Antibody recognition of an SCP2 domain-containing protein

A protein surface rich in charged and hydroxyl-bearing side chains is comfortable in water, and a binder must repay the cost of every water molecule it displaces. This was the problem posed by a site on an SCP2 domain-containing protein from Triparma laevis, where such residues were spread across helix, strand and loop. The binder was an antibody Fv. All structures and effects described here came from prediction rather than measurement, and real binding may differ.

Target sequence: MAQQLTTEEIFQHIEETVKSTPGLKKKFPGILVLKVSDSESSLTIDVPKLTTSRTPHPKPNLTITLSSSILLKIFNGTLKPQAAFMKKLIKIEGRLGLAMKFQGIVGEVRKRLKSRL

Starting heavy and light chains: VH: DVQLQESGPSLVKPSQTLSLTCSVTGDSITSEPWSWIRKFPGNRLEYMGFVAIDGNSYYNPSLKSRISITRDTSKNQYYLDLNSVTTEDTATYYCANPPRDYWGQGTLVTVSA VL: DIVLTQSPATLSVTPGNSVSLSCRASQSINRGLHWYQQKSHESPRLLIKYASERASGIPSRFSGSGSGTDFTLSINSVETEDFGMYFCQQGYGNIRTFGGGTKLEIK

In silico complex, binder last:
């Protein structure tokens, strides 16, 4: 289902998922910062603490920079994170091992979105 | 430590272009969005626009026909150009990244004949 | 275009008393409302982000609340260094906008 979500709505769904999904600690053991390349928006996802912040963390383990349209496609399921990486649609800085685990966050957020429909 | 500093003229004549420079140290100009904000004599703030990480610029609709925000990555600077100024453009101009609470000291620009 | 209306325009208070400042948005902005302080001859300073999260280094006497269209900044036991301008700002829309400001002054 290709639902039109704003960056703010996507961030809210991520925040809700992180708060309600302790199992994420095993799937993504680190601090992720998402930066939106065509806006002023960012999100820190501190998985070890199961918290989020709209202020970029000063020392994240991984930073992913992507446009708002790519963010939407990843979280609505029309683009897989691995495909976005291979097509150079996202910029990755930091620990590449954690980058391979980004799909774990995406999967849990999408699973929560489906359960609400 | 991130520091922002505005530079440019303090006096501009009506109908001319107001041009300001923001010099950024302590962070790459391409890793964050960077904004221009102005404060009018009556203490009203106006968000003018920003240059995004992708290098595109986005503007307050009230200024769209007159404003240009650009950056120069080799100098780690970004710029404000405001065309066709009037006395109503007299303000203190700030370069900023408000979510990170990064602000320049502000520069007063007076538009007067 | 998202309009933020702040009230009152001016608020006179004796140090030690508590105050509340109002910001109302013309449409729902969820929790995308931020508060800034600006003292004379200084740059703005971030106080509260996302309606209720205090920025780093901000004293606990400052707190924020609200969501949707109605937001409040509360200052418990105002201190002399708190006098100045207070602005709300929305970061929900395509471009940020500021409210008109509230001047907090000594009574």
């Amino acid at each position: 289902m290709a639902q039109q979500l704003t960056t703010e709505e996507i961030f809210q769904h991520i925040e809700e998922t992180v708060k309600s999904t302790p199992g994420l600690k095993k799937k993504f053991p680190g601090i992720l910062v998402l930066k939106v390349s065509d806006s002023e928006s960012s999100l820190t996802i501190d998985v070890p603490k199961l918290t989020t912040s709209r202020t970029p963390h000063p020392k994240p383990n991984l930073t992913i920079t992507l446009s708002s349209s790519i963010l939407l496609k990843i979280f609505n399921g029309t683009l897989k994170p691995q495909a976005a990486f291979m097509k150079k649609l996202i910029k990755i800085e930091g620990r590449l091992g954690l980058a391979m685990k980004f799909q774990g966050i995406v999967g849990e957020v999408r699973k929560r979105l489906k359960s609400r429909l | 430590d991130v520091q922002l500093q505005e530079s440019g003229p303090s006096l501009v004549k009506p109908s001319q272009t107001l041009s300001l420079t923001c010099s950024v140290t302590g962070d790459s100009i391409t890793s964050e969005p960077w904004s221009w904000i102005r404060k009018f004599p009556g203490n009203r703030l106006e968000y003018m626009g920003f240059v995004a990480i992708d290098g595109n610029s986005y503007y307050n609709p009230s200024l769209k026909s007159r404003i240009s925000i650009t950056r120069d990555t080799s100098k780690n600077q970004y710029y404000l150009d405001l065309n066709s100024v009037t006395t109503e453009d007299t303000a203190t101009y700030y370069c900023a990244n408000p979510p990170r609470d990064y602000w320049g000291q502000g520069t007063l620009v007076t538009v007067s004949a | 275009d998202i309009v933020l209306t702040q009230s009152p325009a001016t608020l006179s208070v004796t140090p030690g008393n508590s105050v509340s400042l109002s910001c109302r948005a013309s449409q729902s902005i969820n929790r995308g409302l931020h508060w800034y302080q600006q003292k004379s001859h200084e740059s703005p300073r971030l106080l509260i982000k996302y309606a209720s999260e205090r920025a780093s280094g901000i004293p606990s006497r400052f707190s924020g609340s609200g969501s949707g269209t109605d937001f409040t900044l509360s200052i418990n036991s105002v201190e002399t260094e708190d006098f100045g301008m207070y602005f709300c700002q929305q970061g929900y829309g395509n471009i940020r906008t500021f409210g008109g400001g509230t001047k907090l002054e000594i009574k």

Numbering runs sequentially along each chain. Antibody residues are marked heavy or light, and all others belong to the target. Each variant was built on and compared with the working design, the best found up to that point.

The first variant had aspartate in place of heavy Ser31 in CDR-H1 and asparagine in place of light Arg96 in CDR-L3. Predicted affinity decreased. The aspartate kept a backbone hydrogen bond to Lys35 and paired with Lys91, but lay near the like-charged Glu93. The asparagine offered Glu40 only a hydrogen bond where arginine had provided packing and a salt bridge. Either trade could have been costly.

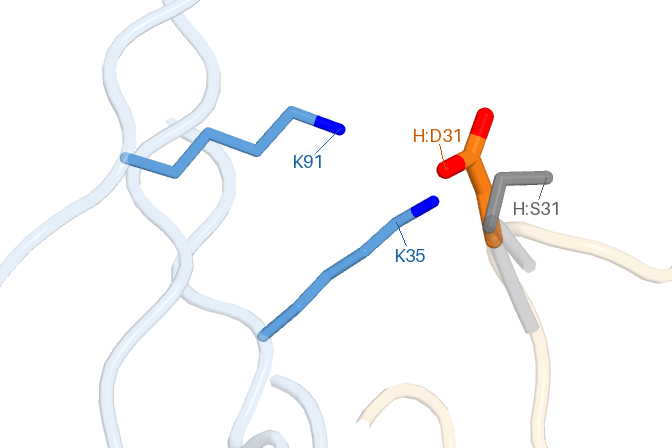
Aspartate in place of heavy Ser31, with target Lys35 and Lys91; in close-ups the old side chain is gray, the new one orange and the target's residues blue. Here and below, any dashes link polar atoms that lie close in one sampled model; a bond that most other predictions lack is treated as absent in the text.

With threonine in place of heavy Ala52 and proline in place of heavy Asp54, both in CDR-H2, the modelled interaction became far weaker. The original residues had rested against Asp38, and heavy Asp54 had shared a backbone hydrogen bond with Ser37. Proline lacks an amide hydrogen and could have disrupted that arrangement, although the variant could not be placed reliably enough to tell.

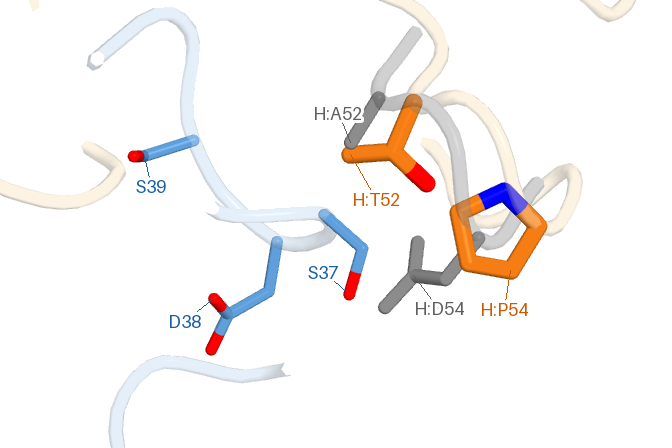
Threonine in place of heavy Ala52 and proline in place of heavy Asp54, with target Ser37, Asp38 and Ser39.

Lysine in place of heavy Pro33, together with asparagine in place of heavy Tyr58, lowered predicted affinity sharply. The two rings had lain against Glu40 and Asp38, respectively. Again no dependable binding geometry emerged, so the cause remained uncertain.

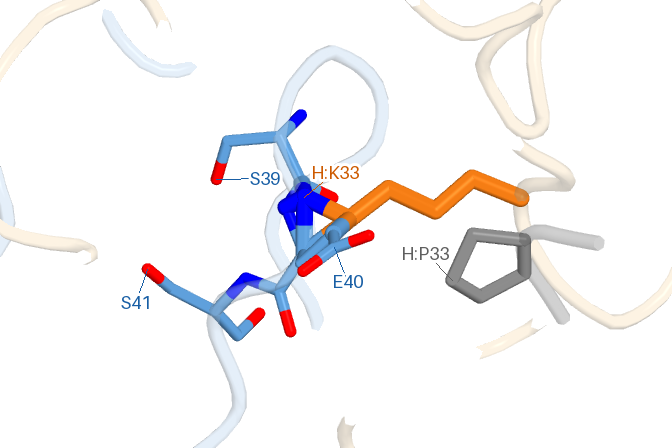
Lysine in place of heavy Pro33, with target Ser39, Glu40 and Ser41.

In CDR-L2, phenylalanine in place of light Tyr50 and leucine in place of light Glu53 gave a much lower predicted affinity. The phenylalanine still met Arg54 and also reached Glu8, but leucine could not reproduce the hydrogen bond to Ser53. Removing two polar groups may have suited this polar surface poorly.

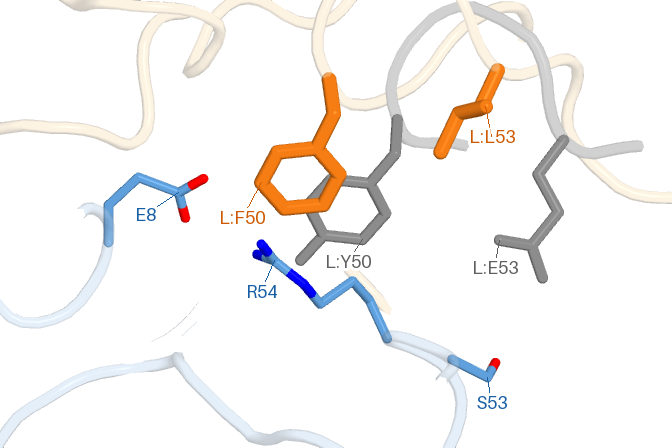
Phenylalanine in place of light Tyr50 and leucine in place of light Glu53, with target Glu8, Ser53 and Arg54.

Alanine in place of both heavy Pro33 and light Gly32 strengthened the modelled interaction. The heavy alanine preserved the packing on Glu40, while the light one, in CDR-L1, met Glu8 where glycine had made no lasting contact. Heavy Arg100 also lost its proximity to the like-charged Lys35. The added packing and reduced repulsion may both have helped, and this variant became the working design.

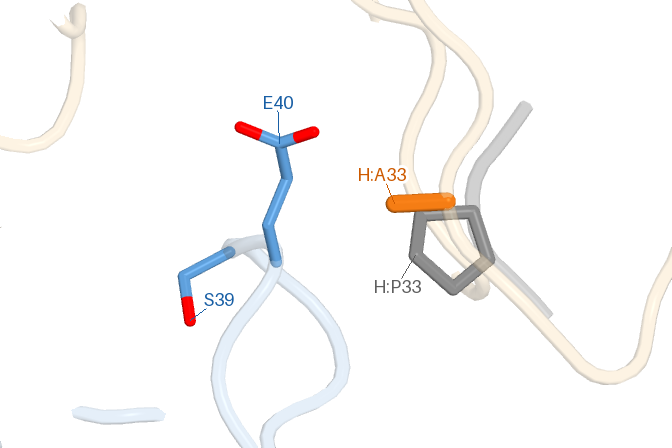
Alanine in place of heavy Pro33, with target Ser39 and Glu40.

Next came tyrosine in place of heavy Ile53 and lysine in place of light Arg31, and predicted affinity fell steeply. The tyrosine reached Ser39 and Glu40, bonding to the latter's backbone, but gave up isoleucine's backbone hydrogen bond to Ser37. The lysine lost arginine's salt bridge to Glu15. The new contacts apparently did not make up for the old.

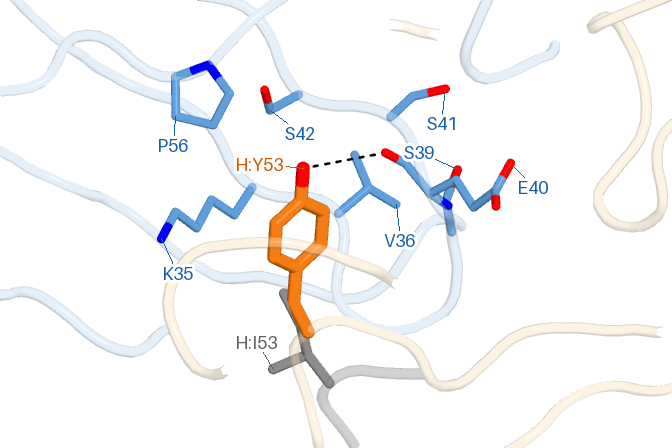
Tyrosine in place of heavy Ile53, with target residues including Lys35, Ser39 and Glu40.

Three light-chain substitutions followed: threonine in place of Tyr50, tyrosine in place of Gly91 and leucine in place of Ile95. Predicted affinity increased. Light Tyr50 had packed and hydrogen-bonded against Arg54, which threonine only grazed, but the new light Tyr91 lay against both Arg54 and Glu8. In effect, an aromatic ring had moved from CDR-L2 to CDR-L3, where it may have better covered these long side chains. Light position 95 stayed out of steady contact. All three were carried forward.

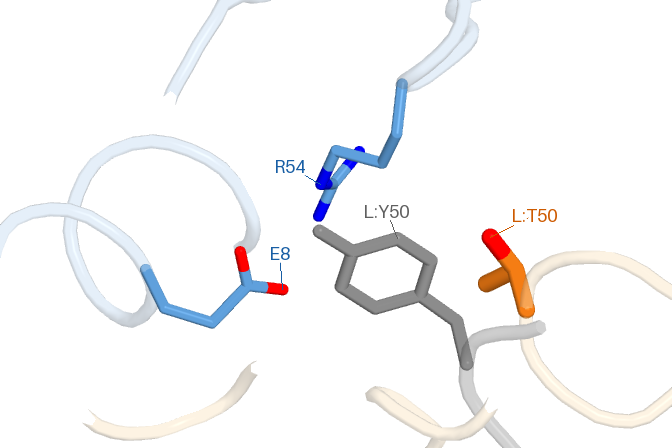
Threonine in place of light Tyr50, with target Glu8 and Arg54.

With leucine in place of heavy Pro98 in CDR-H3 and arginine in place of light Asn94 in CDR-L3, the modelled interaction grew stronger. The asparagine had only brushed Asp38 and Ser39, whereas arginine formed a salt bridge with Asp38 and a hydrogen bond to its backbone. The leucine, like proline, scarcely reached Glu40, but heavy Pro99 now met Pro56 and heavy Ser35 bonded to Glu40. Charge pairing was a plausible, though not isolated, contributor. Both substitutions entered the working design.

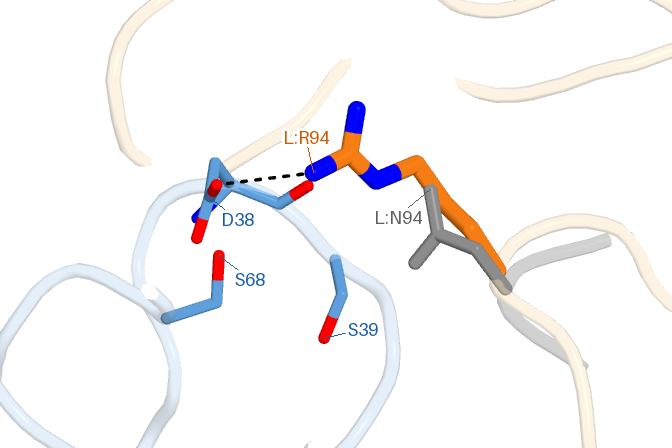
Arginine in place of light Asn94, with target Asp38, Ser39 and Ser68.

Predicted affinity was far lower with phenylalanine in place of heavy Ile53 and tyrosine in place of heavy Asp54. The phenylalanine still covered Lys35, Ser37 and Thr65, yet both backbone hydrogen bonds to Ser37 disappeared, as did the tyrosine position's contact with Asp38. Bulky rings probably kept the two backbones from pairing.

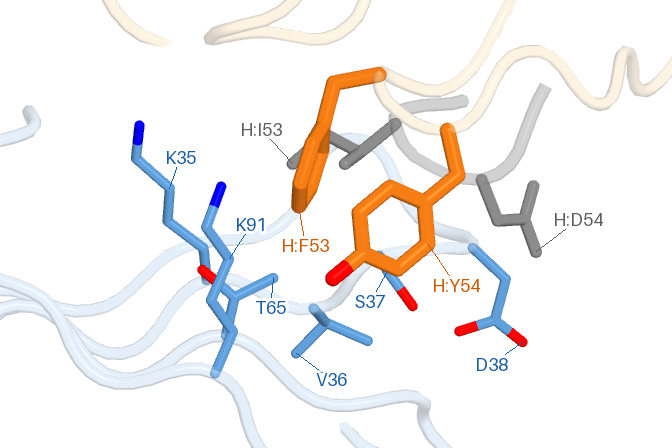
Phenylalanine in place of heavy Ile53 and tyrosine in place of heavy Asp54, with target residues including Lys35, Ser37, Asp38 and Thr65.

Aspartate in place of heavy Ser35 and isoleucine in place of light Arg31 greatly weakened the modelled interaction. The antibody shifted, and the hydrogen bonds to Glu40 from both the serine and framework heavy Tyr47 were lost. Light Arg31 had by then only skimmed Gln12, so repulsion between the new aspartate and Glu40 seemed the likelier cause.

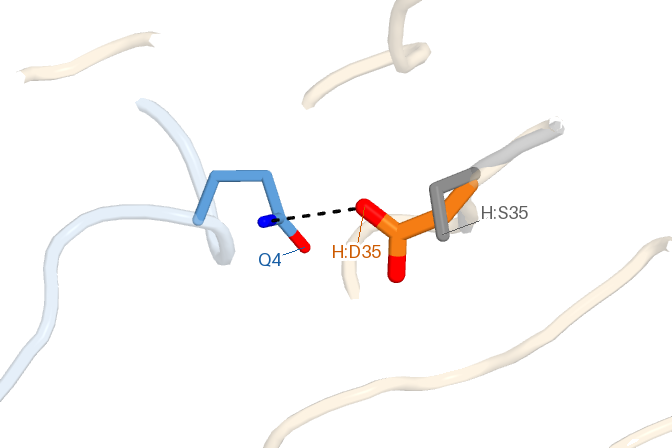
Aspartate in place of heavy Ser35, with target Gln4 and the old binder laid onto the new pose.

When leucine stood in place of heavy Ile53 and histidine in place of framework light Lys49, predicted affinity decreased. Leucine kept the backbone bond to Ser37 but missed Thr65. Histidine, shorter than lysine, made neither of its hydrogen bonds to Ser53 and Thr55. Both losses may have mattered.

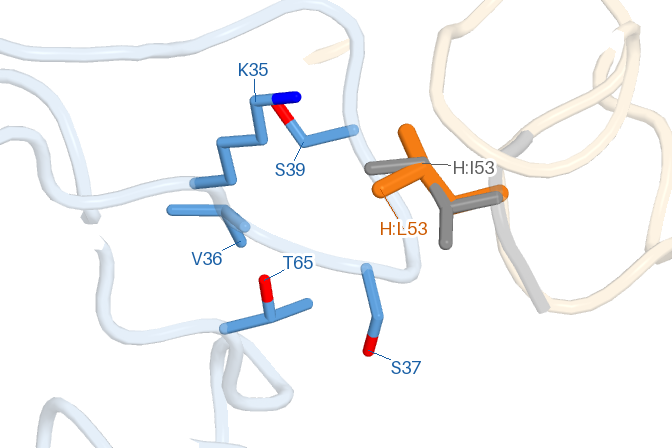
Leucine in place of heavy Ile53, with target residues including Lys35, Ser37 and Thr65.

Valine in place of heavy Ile53, combined with leucine in place of light Arg94, weakened the modelled interaction. Valine retained the Ser37 backbone bond but, one carbon smaller, no longer packed against Lys35 or Thr65. The leucine touched Ser39, with no means of replacing the salt bridge to Asp38.

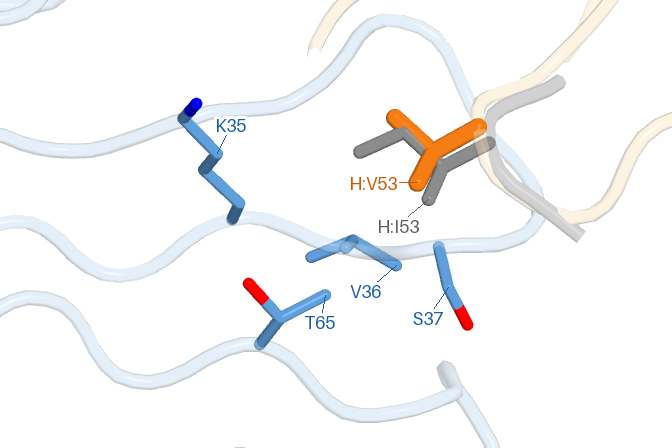
Valine in place of heavy Ile53, with target Lys35, Val36, Ser37 and Thr65.

A large drop in predicted affinity accompanied phenylalanine in place of heavy Tyr58 and isoleucine in place of heavy Arg100. The tyrosine had been marginally in contact with Asp38, and the arginine had lain against Pro56. Neither replacement held a contact, and the antibody adopted a different pose, a change these modest losses did not readily explain.

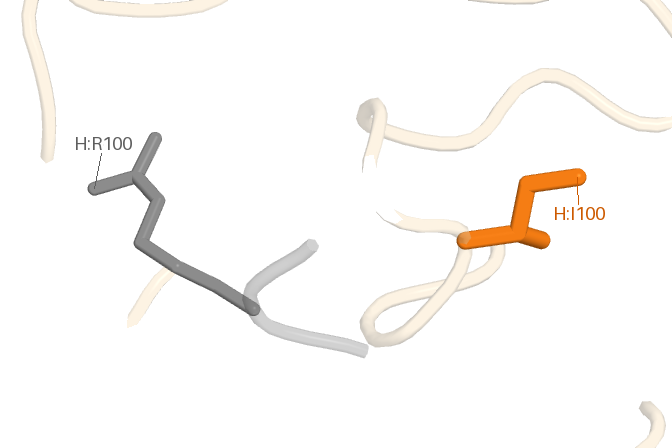
Isoleucine in place of heavy Arg100, with the old binder laid onto the new pose and no target residue near enough to draw.

Lysine in place of heavy Phe50 and aspartate in place of heavy Pro99 made the modelled interaction much weaker. The phenylalanine had spanned Asp38, Ser39 and Glu40, whereas lysine met only Glu40, without a salt bridge. The aspartate exchanged packing on Pro56 for a hydrogen bond to Ser42. Charges enclosed without partners probably cost more than they returned.

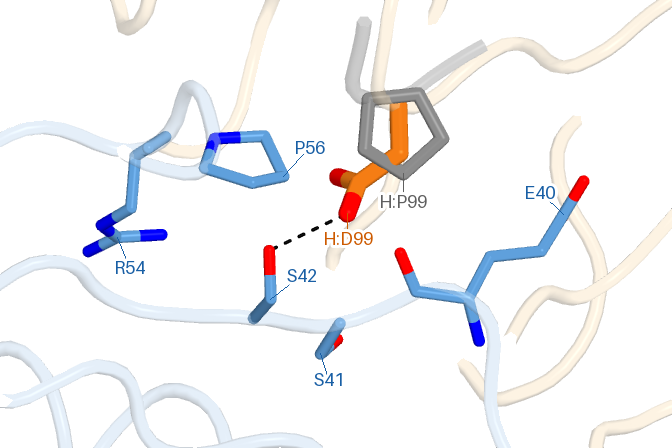
Aspartate in place of heavy Pro99, with target residues including Ser42 and Pro56.

With serine in place of light Arg94 and alanine in place of light Arg96, predicted affinity was lower. Neither small side chain engaged the target, and the salt bridges to Asp38 and Glu40 vanished. This supported the inference that the acidic loop was best met by long, positive side chains.

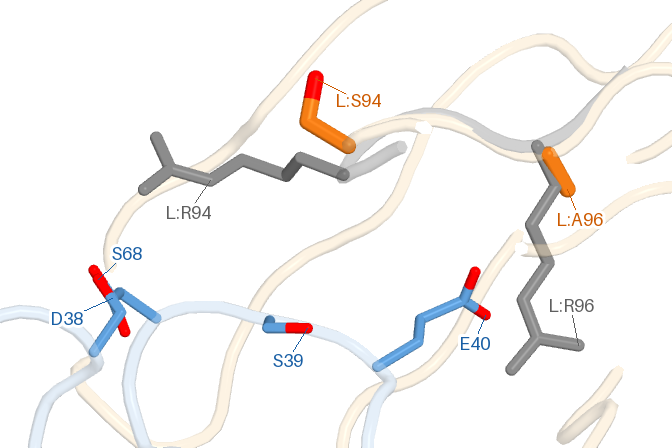
Serine in place of light Arg94 and alanine in place of light Arg96, with target Asp38, Ser39, Glu40 and Ser68.

The best design overall carried heavy Ala33 and Leu98 with light Ala32, Thr50, Tyr91, Arg94 and Leu95. Its interface was confidently modelled, and its predicted affinity was far higher than at the start.

Final heavy and light chains: VH: DVQLQESGPSLVKPSQTLSLTCSVTGDSITSEAWSWIRKFPGNRLEYMGFVAIDGNSYYNPSLKSRISITRDTSKNQYYLDLNSVTTEDTATYYCANLPRDYWGQGTLVTVSA VL: DIVLTQSPATLSVTPGNSVSLSCRASQSINRALHWYQQKSHESPRLLIKTASERASGIPSRFSGSGSGTDFTLSINSVETEDFGMYFCQQYYGRLRTFGGGTKLEIK

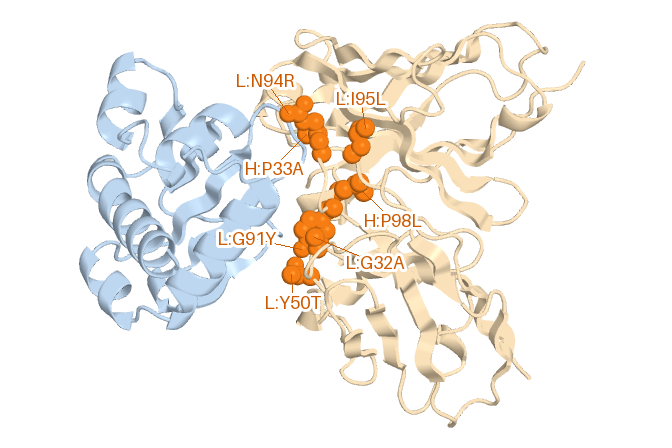
The final complex, with the target pale blue, the binder pale orange and side chains differing from the start as orange spheres.

Although substitutions were always tested in groups, the predictions favored a consistent treatment of the target loop from Ser37 to Glu40. Arginines at light 94 and 96 paired with its acids, hydroxyls at heavy 35 and 47 bonded to Glu40, and an aromatic ring at heavy 50 covered it, with a small residue at heavy 33. Isoleucine at heavy 53 and aspartate at heavy 54 preserved backbone pairing with Ser37, while heavy Glu32 met the charge of Lys35. Elsewhere, the favored designs set light Ala32 and Tyr91 against Glu8, the same tyrosine against Arg54, light Lys49 beside Ser53 and Thr55, and heavy Pro99 and Arg100 on Pro56. The predictions argued against aromatic bulk or proline at the tip of CDR-H2, an acid facing Glu40, unpartnered charges, and hydrophobic replacements for residues that supplied hydrogen bonds or salt bridges.